# Reviewing a helical minibinder against HndA

A tyrosine, with its broad aromatic ring, stands out on a largely helical patch of HndA, an NADP-reducing hydrogenase subunit from Bacteroides. Leucines and methionines lie on the same patch, among polar and charged residues. A 71-residue minibinder was modelled with two helices against this surface.

Target sequence, possibly a single domain: MAYQTEKNQQADICCGCGCDDESEQLRLLGELTQEYRDQGKSLIQVLYMAQGMFGALPLDVQKVVAQNMGMSLAHVSGVVSFYSFFTTQPKGKHTIRVCLGTACYVRGGKKIVEKLESILGITVGETTPDGLFSLDVARCIGSCGLAPAMMIDSEVFKQVKPEKLKELLAAYRKEGGADSD

Starting binder: SPRRRKIMIIEELLKDFEKDEERFQRKIDEVKRESGDSEEGRKEIRRLKLLKDAVKKAIDWLKEQKRKLEN

In silico complex, binder last:
């Protein structure tokens, strides 16, 4: 028997006017895609619209475009992969880049990456579920003499220690949370 | 050049999307005149405003991409 309960509707308090933003944005994408298809617009034009709306073309967005254009997901995915304008990974509000150039790697850059993966619950190339941090690596960020180095956005952090990473990220969590309204 | 070609594509897309933004605004105004007091009219106006806002986000993103390419 299907599990149904009215009690879980109370958990929607934080979903006021914006509670359906993600699903509403996907529904709007479907409507716009169908309208643009009816106007004879190309898949590329639709994908530019979708990229502008969402900042990226993750699989869920690609599925909606494929459905409403009457195309296979494989065809849409192939087009997205071919054009360098498109990205499939949503970028977090802050991008963390760890230097893994030769000097930084030997001096503990890998440990920094491993600790960040543990703290954030993601792997390199991913974005945290709250959309706050993206984790990336770089070959050199110009600070090899002060390894291990990393960046958050444009800020360089030198001689980074794994045990201080939680504290460092906490400053960005408060700032990011306040700005995401 | 490939960069200039990308800029021209973005400019064409901007013209199309700006026309759509204006078209959605005109539809909003029309529904307000014809059935703004009805429940169905108010629902349609809300839908059109959301579509207009979605197009505006795409316009803003394309303008940013154009600026990056013009550096």
């Amino acid at each position: 028997m299907a599990y149904q309960t009215e009690k879980n509707q109370q958990a929607d308090i934080c979903c006021g006017c914006g509670c359906d933003d993600e699903s509403e944005q996907l529904r709007l994408l479907g409507e716009l895609t169908q309208e643009y298809r009816d106007q004879g617009k190309s898949l590329i034009q639709v994908l530019y619209m979708a990229q502008g709306m969402f900042g990226a073309l993750p699989l869920d967005v690609q599925k909606v475009v494929a459905q409403n254009m009457g195309m296979s997901l494989a065809h849409v995915s192939g087009v997205v992969s071919f054009y360098s304008f498109f990205t499939t990974q949503p970028k977090g509000k802050h991008t963390i880049r760890v230097c893994l150039g030769t000097a930084c790697y030997v001096r503990g850059g890998k440990k920094i990456v491993e600790k960040l993966e543990s703290i954030l619950g993601i792997t390199v190339g991913e974005t945290t579920p709250d959309g706050l941090f993206s984790l990336d690596v770089a070959r050199c960020i110009g600070s090899c003499g002060l390894a291990p180095a990393m960046m958050i956005d444009s800020e360089v952090f030198k001689q980074v220690k794994p045990e201080k990473l939680k504290e460092l990220l906490a400053a960005y969590r408060k700032e990011g949370g306040a700005d995401s309204d | 050049s490939p960069r200039r070609r990308k800029i021209m594509i973005i400019e064409e897309l901007l013209k199309d999307f700006e026309k759509d933004e204006e078209r959605f605004q005109r539809k909003i105004d029309e529904v307000k005149r014809e059935s703004g007091d009805s429940e169905e009219g108010r629902k349609e106006i809300r839908r059109l405003k959301l579509l207009k806002d979605a197009v505006k986000k795409a316009i803003d993103w394309l303008k940013e991409q154009k600026r990056k390419l013009e550096n």

All structures and binding outcomes here were computed, not measured. Each trial altered the current lead, meaning the best design up to that point, and was compared with it. Replaced residues belong to the binder, and the residues they touch belong to the target.

## 1. A54L

Ala54, on the binder's second helix, rested against the target's Met53. The A54L variant was predicted to gain greatly in interaction strength and became the current lead. Leucine kept Met53 and also reached Gln25 and Leu28, probably filling a largely nonpolar space that alanine had left open.

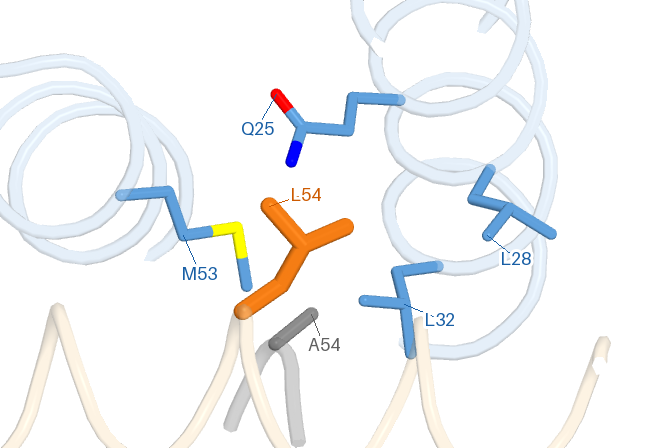
A54L beside target Gln25, Leu28, Leu32 and Met53, with the old side chain gray, the new one orange and target residues blue. Dashes in these pictures mark polar contacts in a single prediction; the text goes by what most predictions agree on, which may be fewer bonds.

## 2. L51E

Leu51, a turn earlier on that helix, lay against the target's Leu28 and Leu32. For predicted binding, L51E was highly detrimental, and it was dropped. The variant could not be placed reliably on the target. Burying a carboxylate against leucines, near the acidic target Glu31, would plausibly be costly.

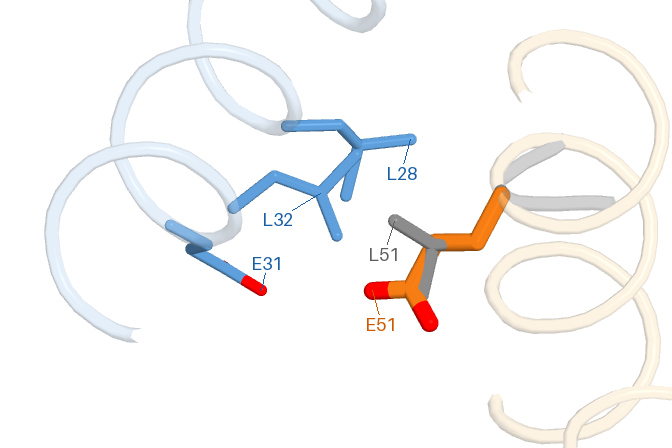
L51E laid onto the earlier design's pose, with target Leu28, Glu31 and Leu32.

## 3. L54S

Leu54 bridged the target's Gln25, Leu28 and Met53. L54S strongly disfavored modelled binding, so leucine stayed. Serine retained only Met53, much like the original alanine, which supported the idea that this space needed nonpolar bulk.

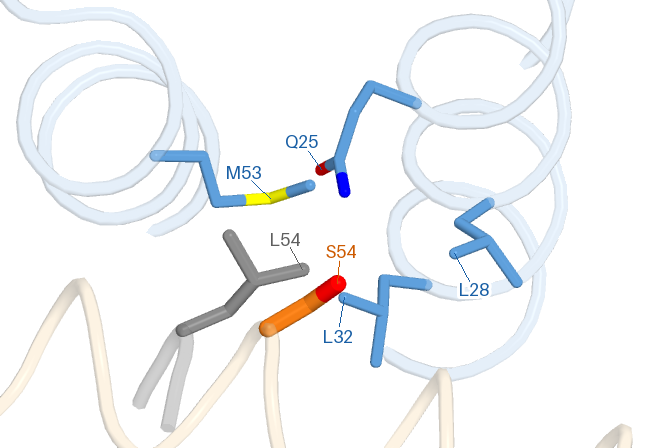
L54S with target Gln25, Leu28, Leu32 and Met53.

## 4. D20P/K57E

Asp20, on the binder's first helix, hydrogen-bonded to target Tyr36, while Lys57, on the second, grazed Gln25, Gly52 and Met53. Under D20P/K57E, interaction was expected to be heavily disfavored, and the pair was discarded. No dependable pose emerged. Proline tends to disrupt helices and cannot make that hydrogen bond, but its effect could not be separated from the charge reversal at 57.

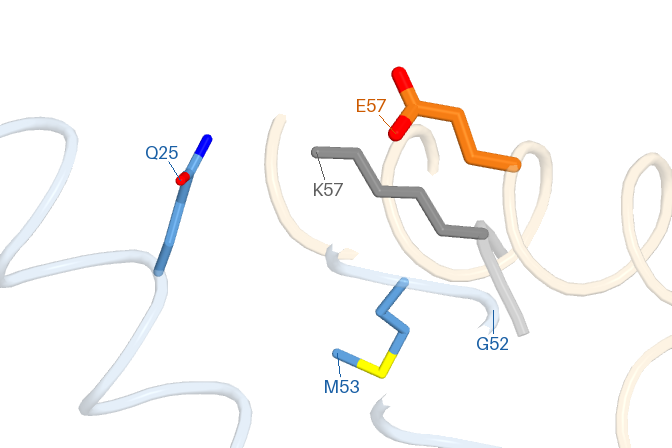
K57E with target Gln25, Gly52 and Met53.

## 5. L13V

Leu13, on the first helix, touched the target's Gln45 and its prominent tyrosine, Tyr48. The L13V variant lost predicted strength against the current lead and was not kept. Valine had the same partners, so the contacts did not explain the loss. Its weaker preference for helices may have contributed.

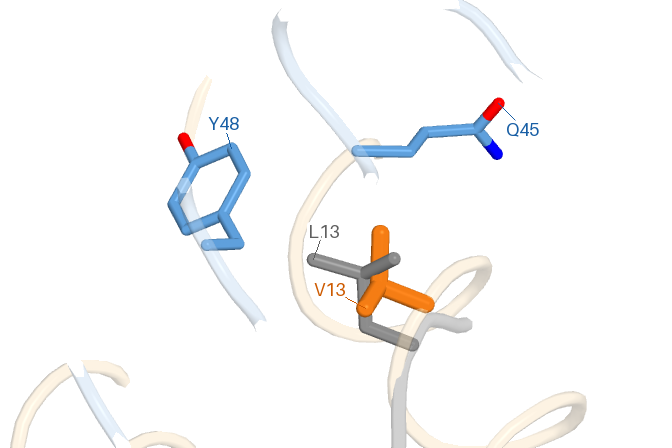
L13V with target Gln45 and Tyr48.

## 6. W61L

Trp61, late in the second helix, covered the target's Gln51, Gly52 and Phe85. W61L was computed to be detrimental to binding, and tryptophan remained. Leucine met Tyr48 instead and the binder shifted, separating its Phe24 from target Leu32 and its Leu54 from target Gln25. The broad indole ring probably helped hold the helices in position.

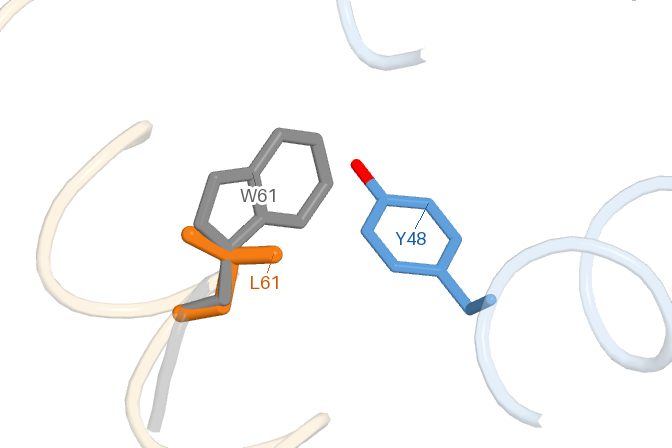
W61L with target Tyr48, the old binder laid onto the new pose.

## 7. I9V/L51R

Ile9, on the first helix, only brushed target Tyr48, and Leu51 sat against Leu28 and Leu32. Together, I9V/L51R disfavored predicted binding, and neither was retained.

In a shifted pose, Val9 met Tyr48, while Arg51 formed salt bridges with Glu24 and Glu31 and kept Leu28. Both Arg51 and the binder's Phe24 now lacked contact with target Leu32, and binder Arg47 traded Glu31 for Glu24. The new charge pairs apparently did not repay the lost packing, though neither replacement was tested alone.

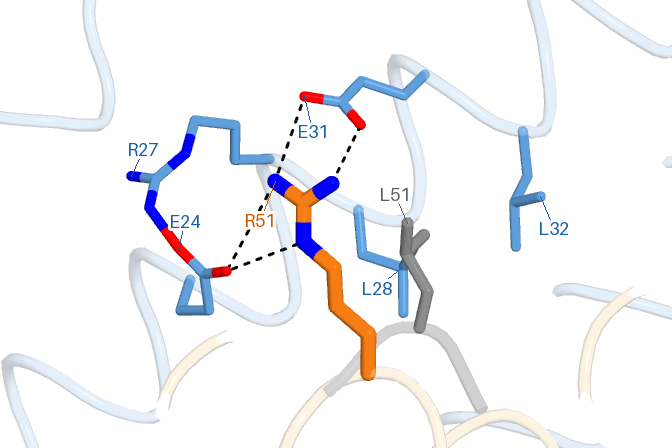
L51R with target Glu24, Arg27, Leu28, Glu31 and Leu32.

## 8. A58M

Ala58, on the second helix, sat against target Gly52. With A58M, the modelled interaction was strongly disfavored, and the current lead stood. The complex had no trustworthy pose. Glycine lets a partner approach the backbone closely, so methionine probably had too little room.

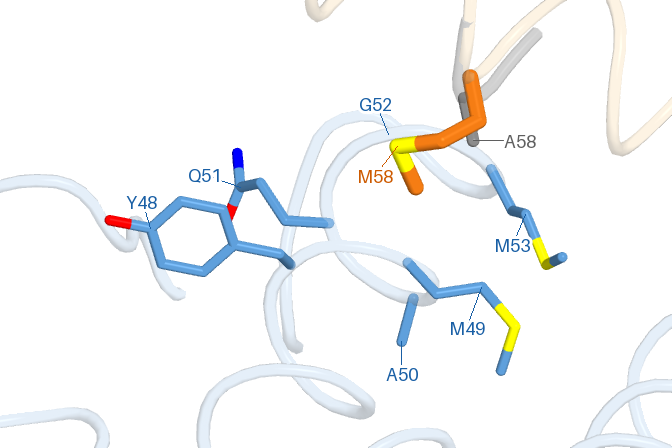
A58M laid onto the earlier design's pose, with the target stretch from Tyr48 to Met53.

## 9. I9F

Ile9 still made only glancing contact with target Tyr48. The I9F variant gained predicted strength and became the current lead, alongside Leu54. Phenylalanine reached Ile44, Gln45 and Tyr48, and the binder's Leu62 also settled against Tyr48. The ring likely covered surface that isoleucine could not reach.

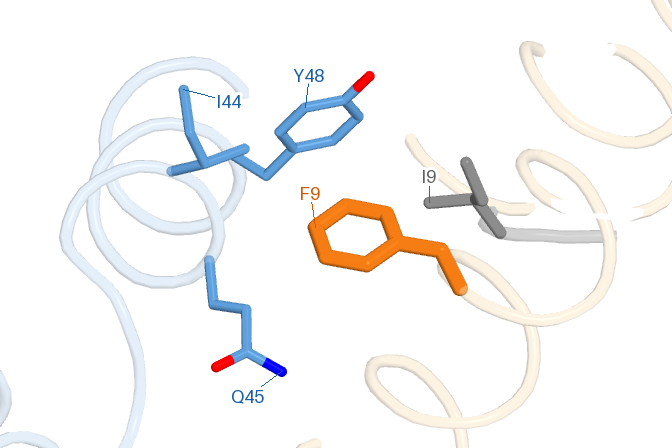
I9F with target Ile44, Gln45 and Tyr48.

## 10. K57R

Lys57 lay just within reach of the target's Gly52 and Met53. K57R was computed to be beneficial for binding and was carried forward. Arginine leaned on Met53 and hydrogen-bonded to both its backbone and Gln25. With the charge unchanged, the gain probably came from the reach and hydrogen-bond donors of the guanidinium group.

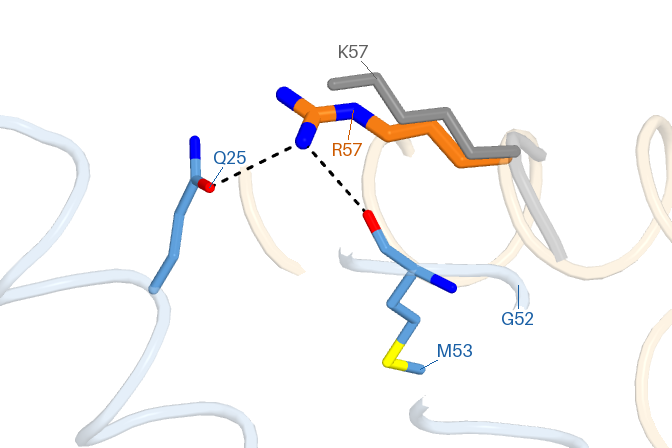
K57R with target Gln25, Gly52 and Met53.

## 11. F9H/L13S

Phe9 touched the target's Ile44, Gln45 and Tyr48, and Leu13 shared the latter two. F9H/L13S favored modelled binding, and both replacements entered the current lead.

His9 kept Ile44 and Tyr48, while Ser13 kept Gln45. Nearby, binder Ile10 reached target Tyr48, and binder Asp16 gained contact with Tyr36 and a hydrogen bond to Gln45. The smaller residues may have let the helix settle more favorably, but this trial could not apportion the credit.

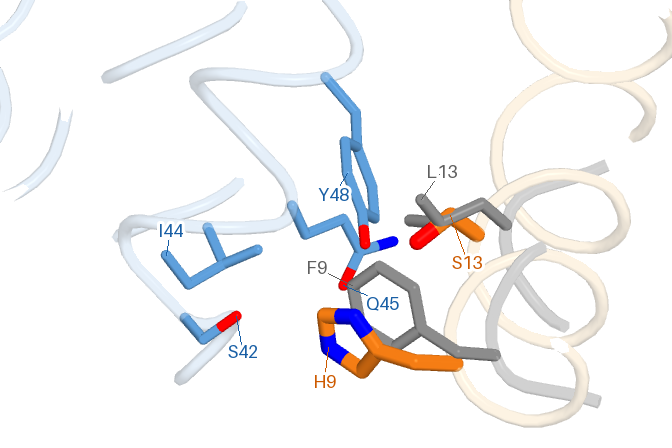
F9H/L13S with target Ser42, Ile44, Gln45 and Tyr48.

## 12. A58S/N71Q

Ala58 now touched the target's Met49 and Gly52, whereas Asn71, at the binder's tail, had no lasting partner. Under A58S/N71Q, the predicted interaction was essentially unaffected, and the pair was not adopted. Serine rested on Met49 and hydrogen-bonded to its backbone, while Gln71 stayed unengaged. Position 58 seemed to accept a small polar side chain.

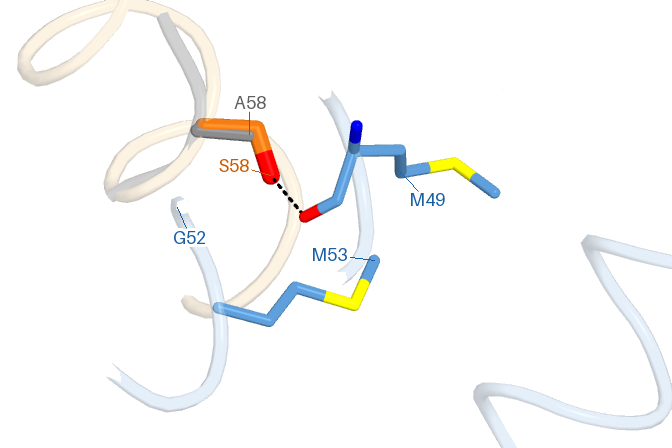
A58S with target Met49, Gly52 and Met53.

## 13. L54M

Leu54 continued to span the target's Gln25, Leu28 and Met53. The L54M variant roughly kept the computed strength of the current lead, which retained leucine. Methionine had the same partners, suggesting that nonpolar volume mattered more here than exact shape.

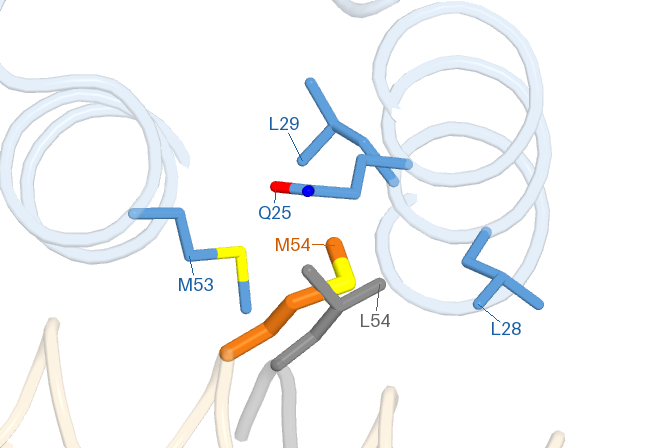
L54M with target Gln25, Leu28, Leu29 and Met53.

## 14. F24H

Phe24, on the first helix, pressed against target Leu32. F24H was predicted to be severely detrimental and was rejected. Histidine scarcely reached Leu32 or Glu35, and contacts rearranged along the helix, with binder Phe17 leaving target Gln45. The smaller, more polar ring was probably a poor cover for the leucine.

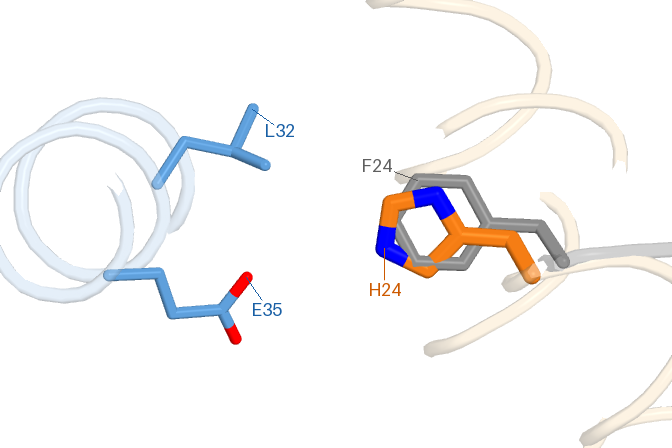
F24H with target Leu32 and Glu35.

## 15. S13L

Ser13 touched target Gln45. Restoring leucine through S13L strongly disfavored predicted binding, so serine stayed. Leucine regained Tyr48, but binder Ile10 lost that tyrosine and binder Asp16 lost its packing on Tyr36.

This isolated serine's advantage over leucine when histidine occupied position 9, perhaps because it left its neighbors room. Smaller was not automatically better, since valine had fared worse than leucine in an earlier background.

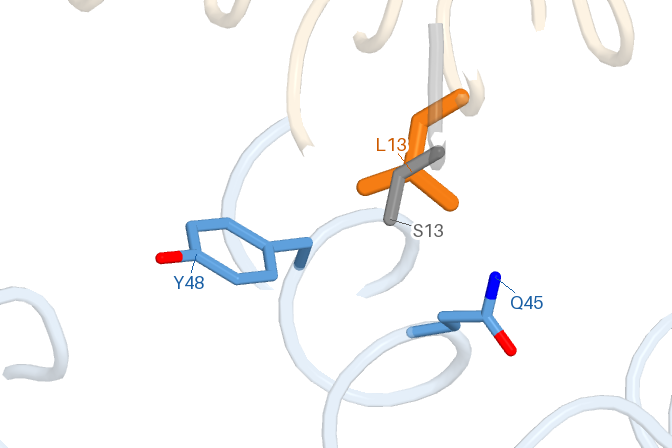
S13L with target Gln45 and Tyr48.

## 16. K6M

Lys6, near the start of the first helix, had no consistent target contact. With K6M, the modelled interaction was about unchanged, and the replacement was left out. Methionine reached Phe85, but binder His9 lost target Tyr48, so the changes may have cancelled.

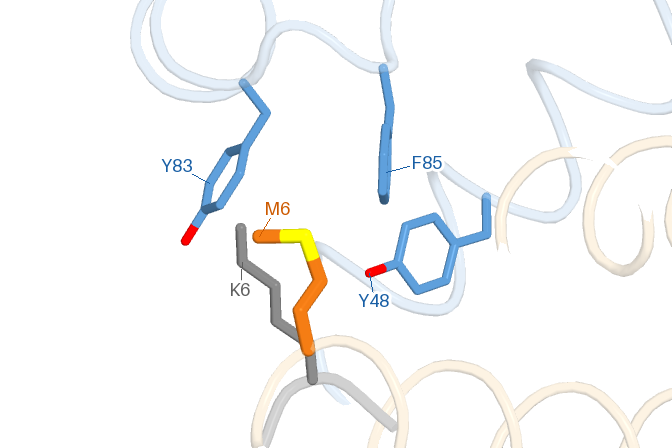
K6M with target Tyr48, Tyr83 and Phe85.

## 17. F17M

Phe17, on the first helix, sat among the target's Tyr36, Gln45, Tyr48 and Met49. The F17M variant lost predicted strength, and phenylalanine was retained. Methionine held only Met49, and the binder's Ile10, Ser13 and Asp16 also lost packing. A flexible chain apparently could not span this area as the ring had.

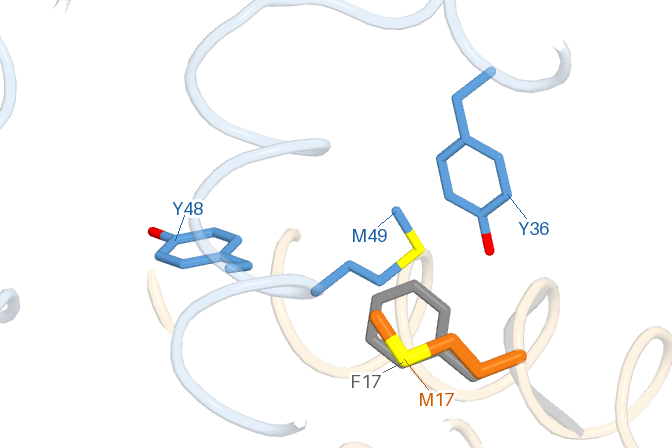
F17M with target Tyr36, Tyr48 and Met49, the old binder laid onto the new pose.

## 18. R47A

Arg47, on the second helix, lay along target Leu28 and formed a salt bridge with Glu31, despite the like charge of nearby Arg27. R47A was detrimental to computed binding and was not kept. Alanine merely skimmed Glu24, Arg27 and Leu28. The salt bridge and packing had probably outweighed any repulsion.

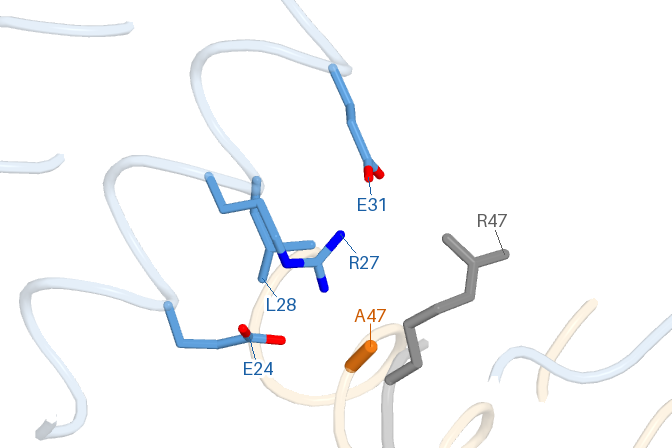
R47A with target Glu24, Arg27, Leu28 and Glu31.

## What the target wants

The best design came from trial 11 and differed from the start by I9H/L13S/A54L/K57R. It was predicted to bind far better than the starting design, with a confidently modelled interface.

Final binder: SPRRRKIMHIEESLKDFEKDEERFQRKIDEVKRESGDSEEGRKEIRRLKLLKDLVKRAIDWLKEQKRKLEN

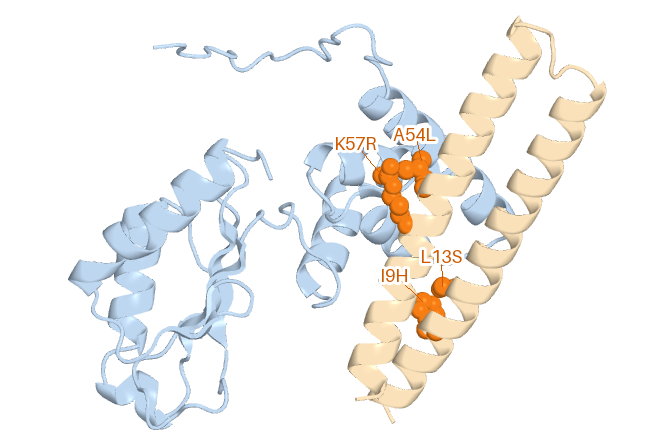
The whole final complex, with the target pale blue, the binder pale orange and side chains that differ from the start as orange spheres.

The predictions favored nonpolar cover for the target's Leu28, Leu32 and Met53, supplied by binder Phe24, Leu51 and either leucine or methionine at 54. They also favored large aromatic rings at binder positions 17 and 61, with phenylalanine between target Tyr36, Tyr48 and Met49, and tryptophan over Gly52 and Phe85. Position 58 suited a small residue, alanine or serine.

Near target Gln45 and Tyr48, the predictions favored a ring at binder position 9, with histidine doing well when paired with serine at 13. Around the edges, they favored arginine at 47 to pair with target Glu31, and at 57 to hydrogen-bond to the Met53 backbone.

The models argued against charge at 51, a small residue at 54, bulk at 58, leucine at 13 beside His9, and giving up the aromatic side chains at 17, 24 or 61. Proline at 20 and glutamate at 57 were suspect, though tested only together.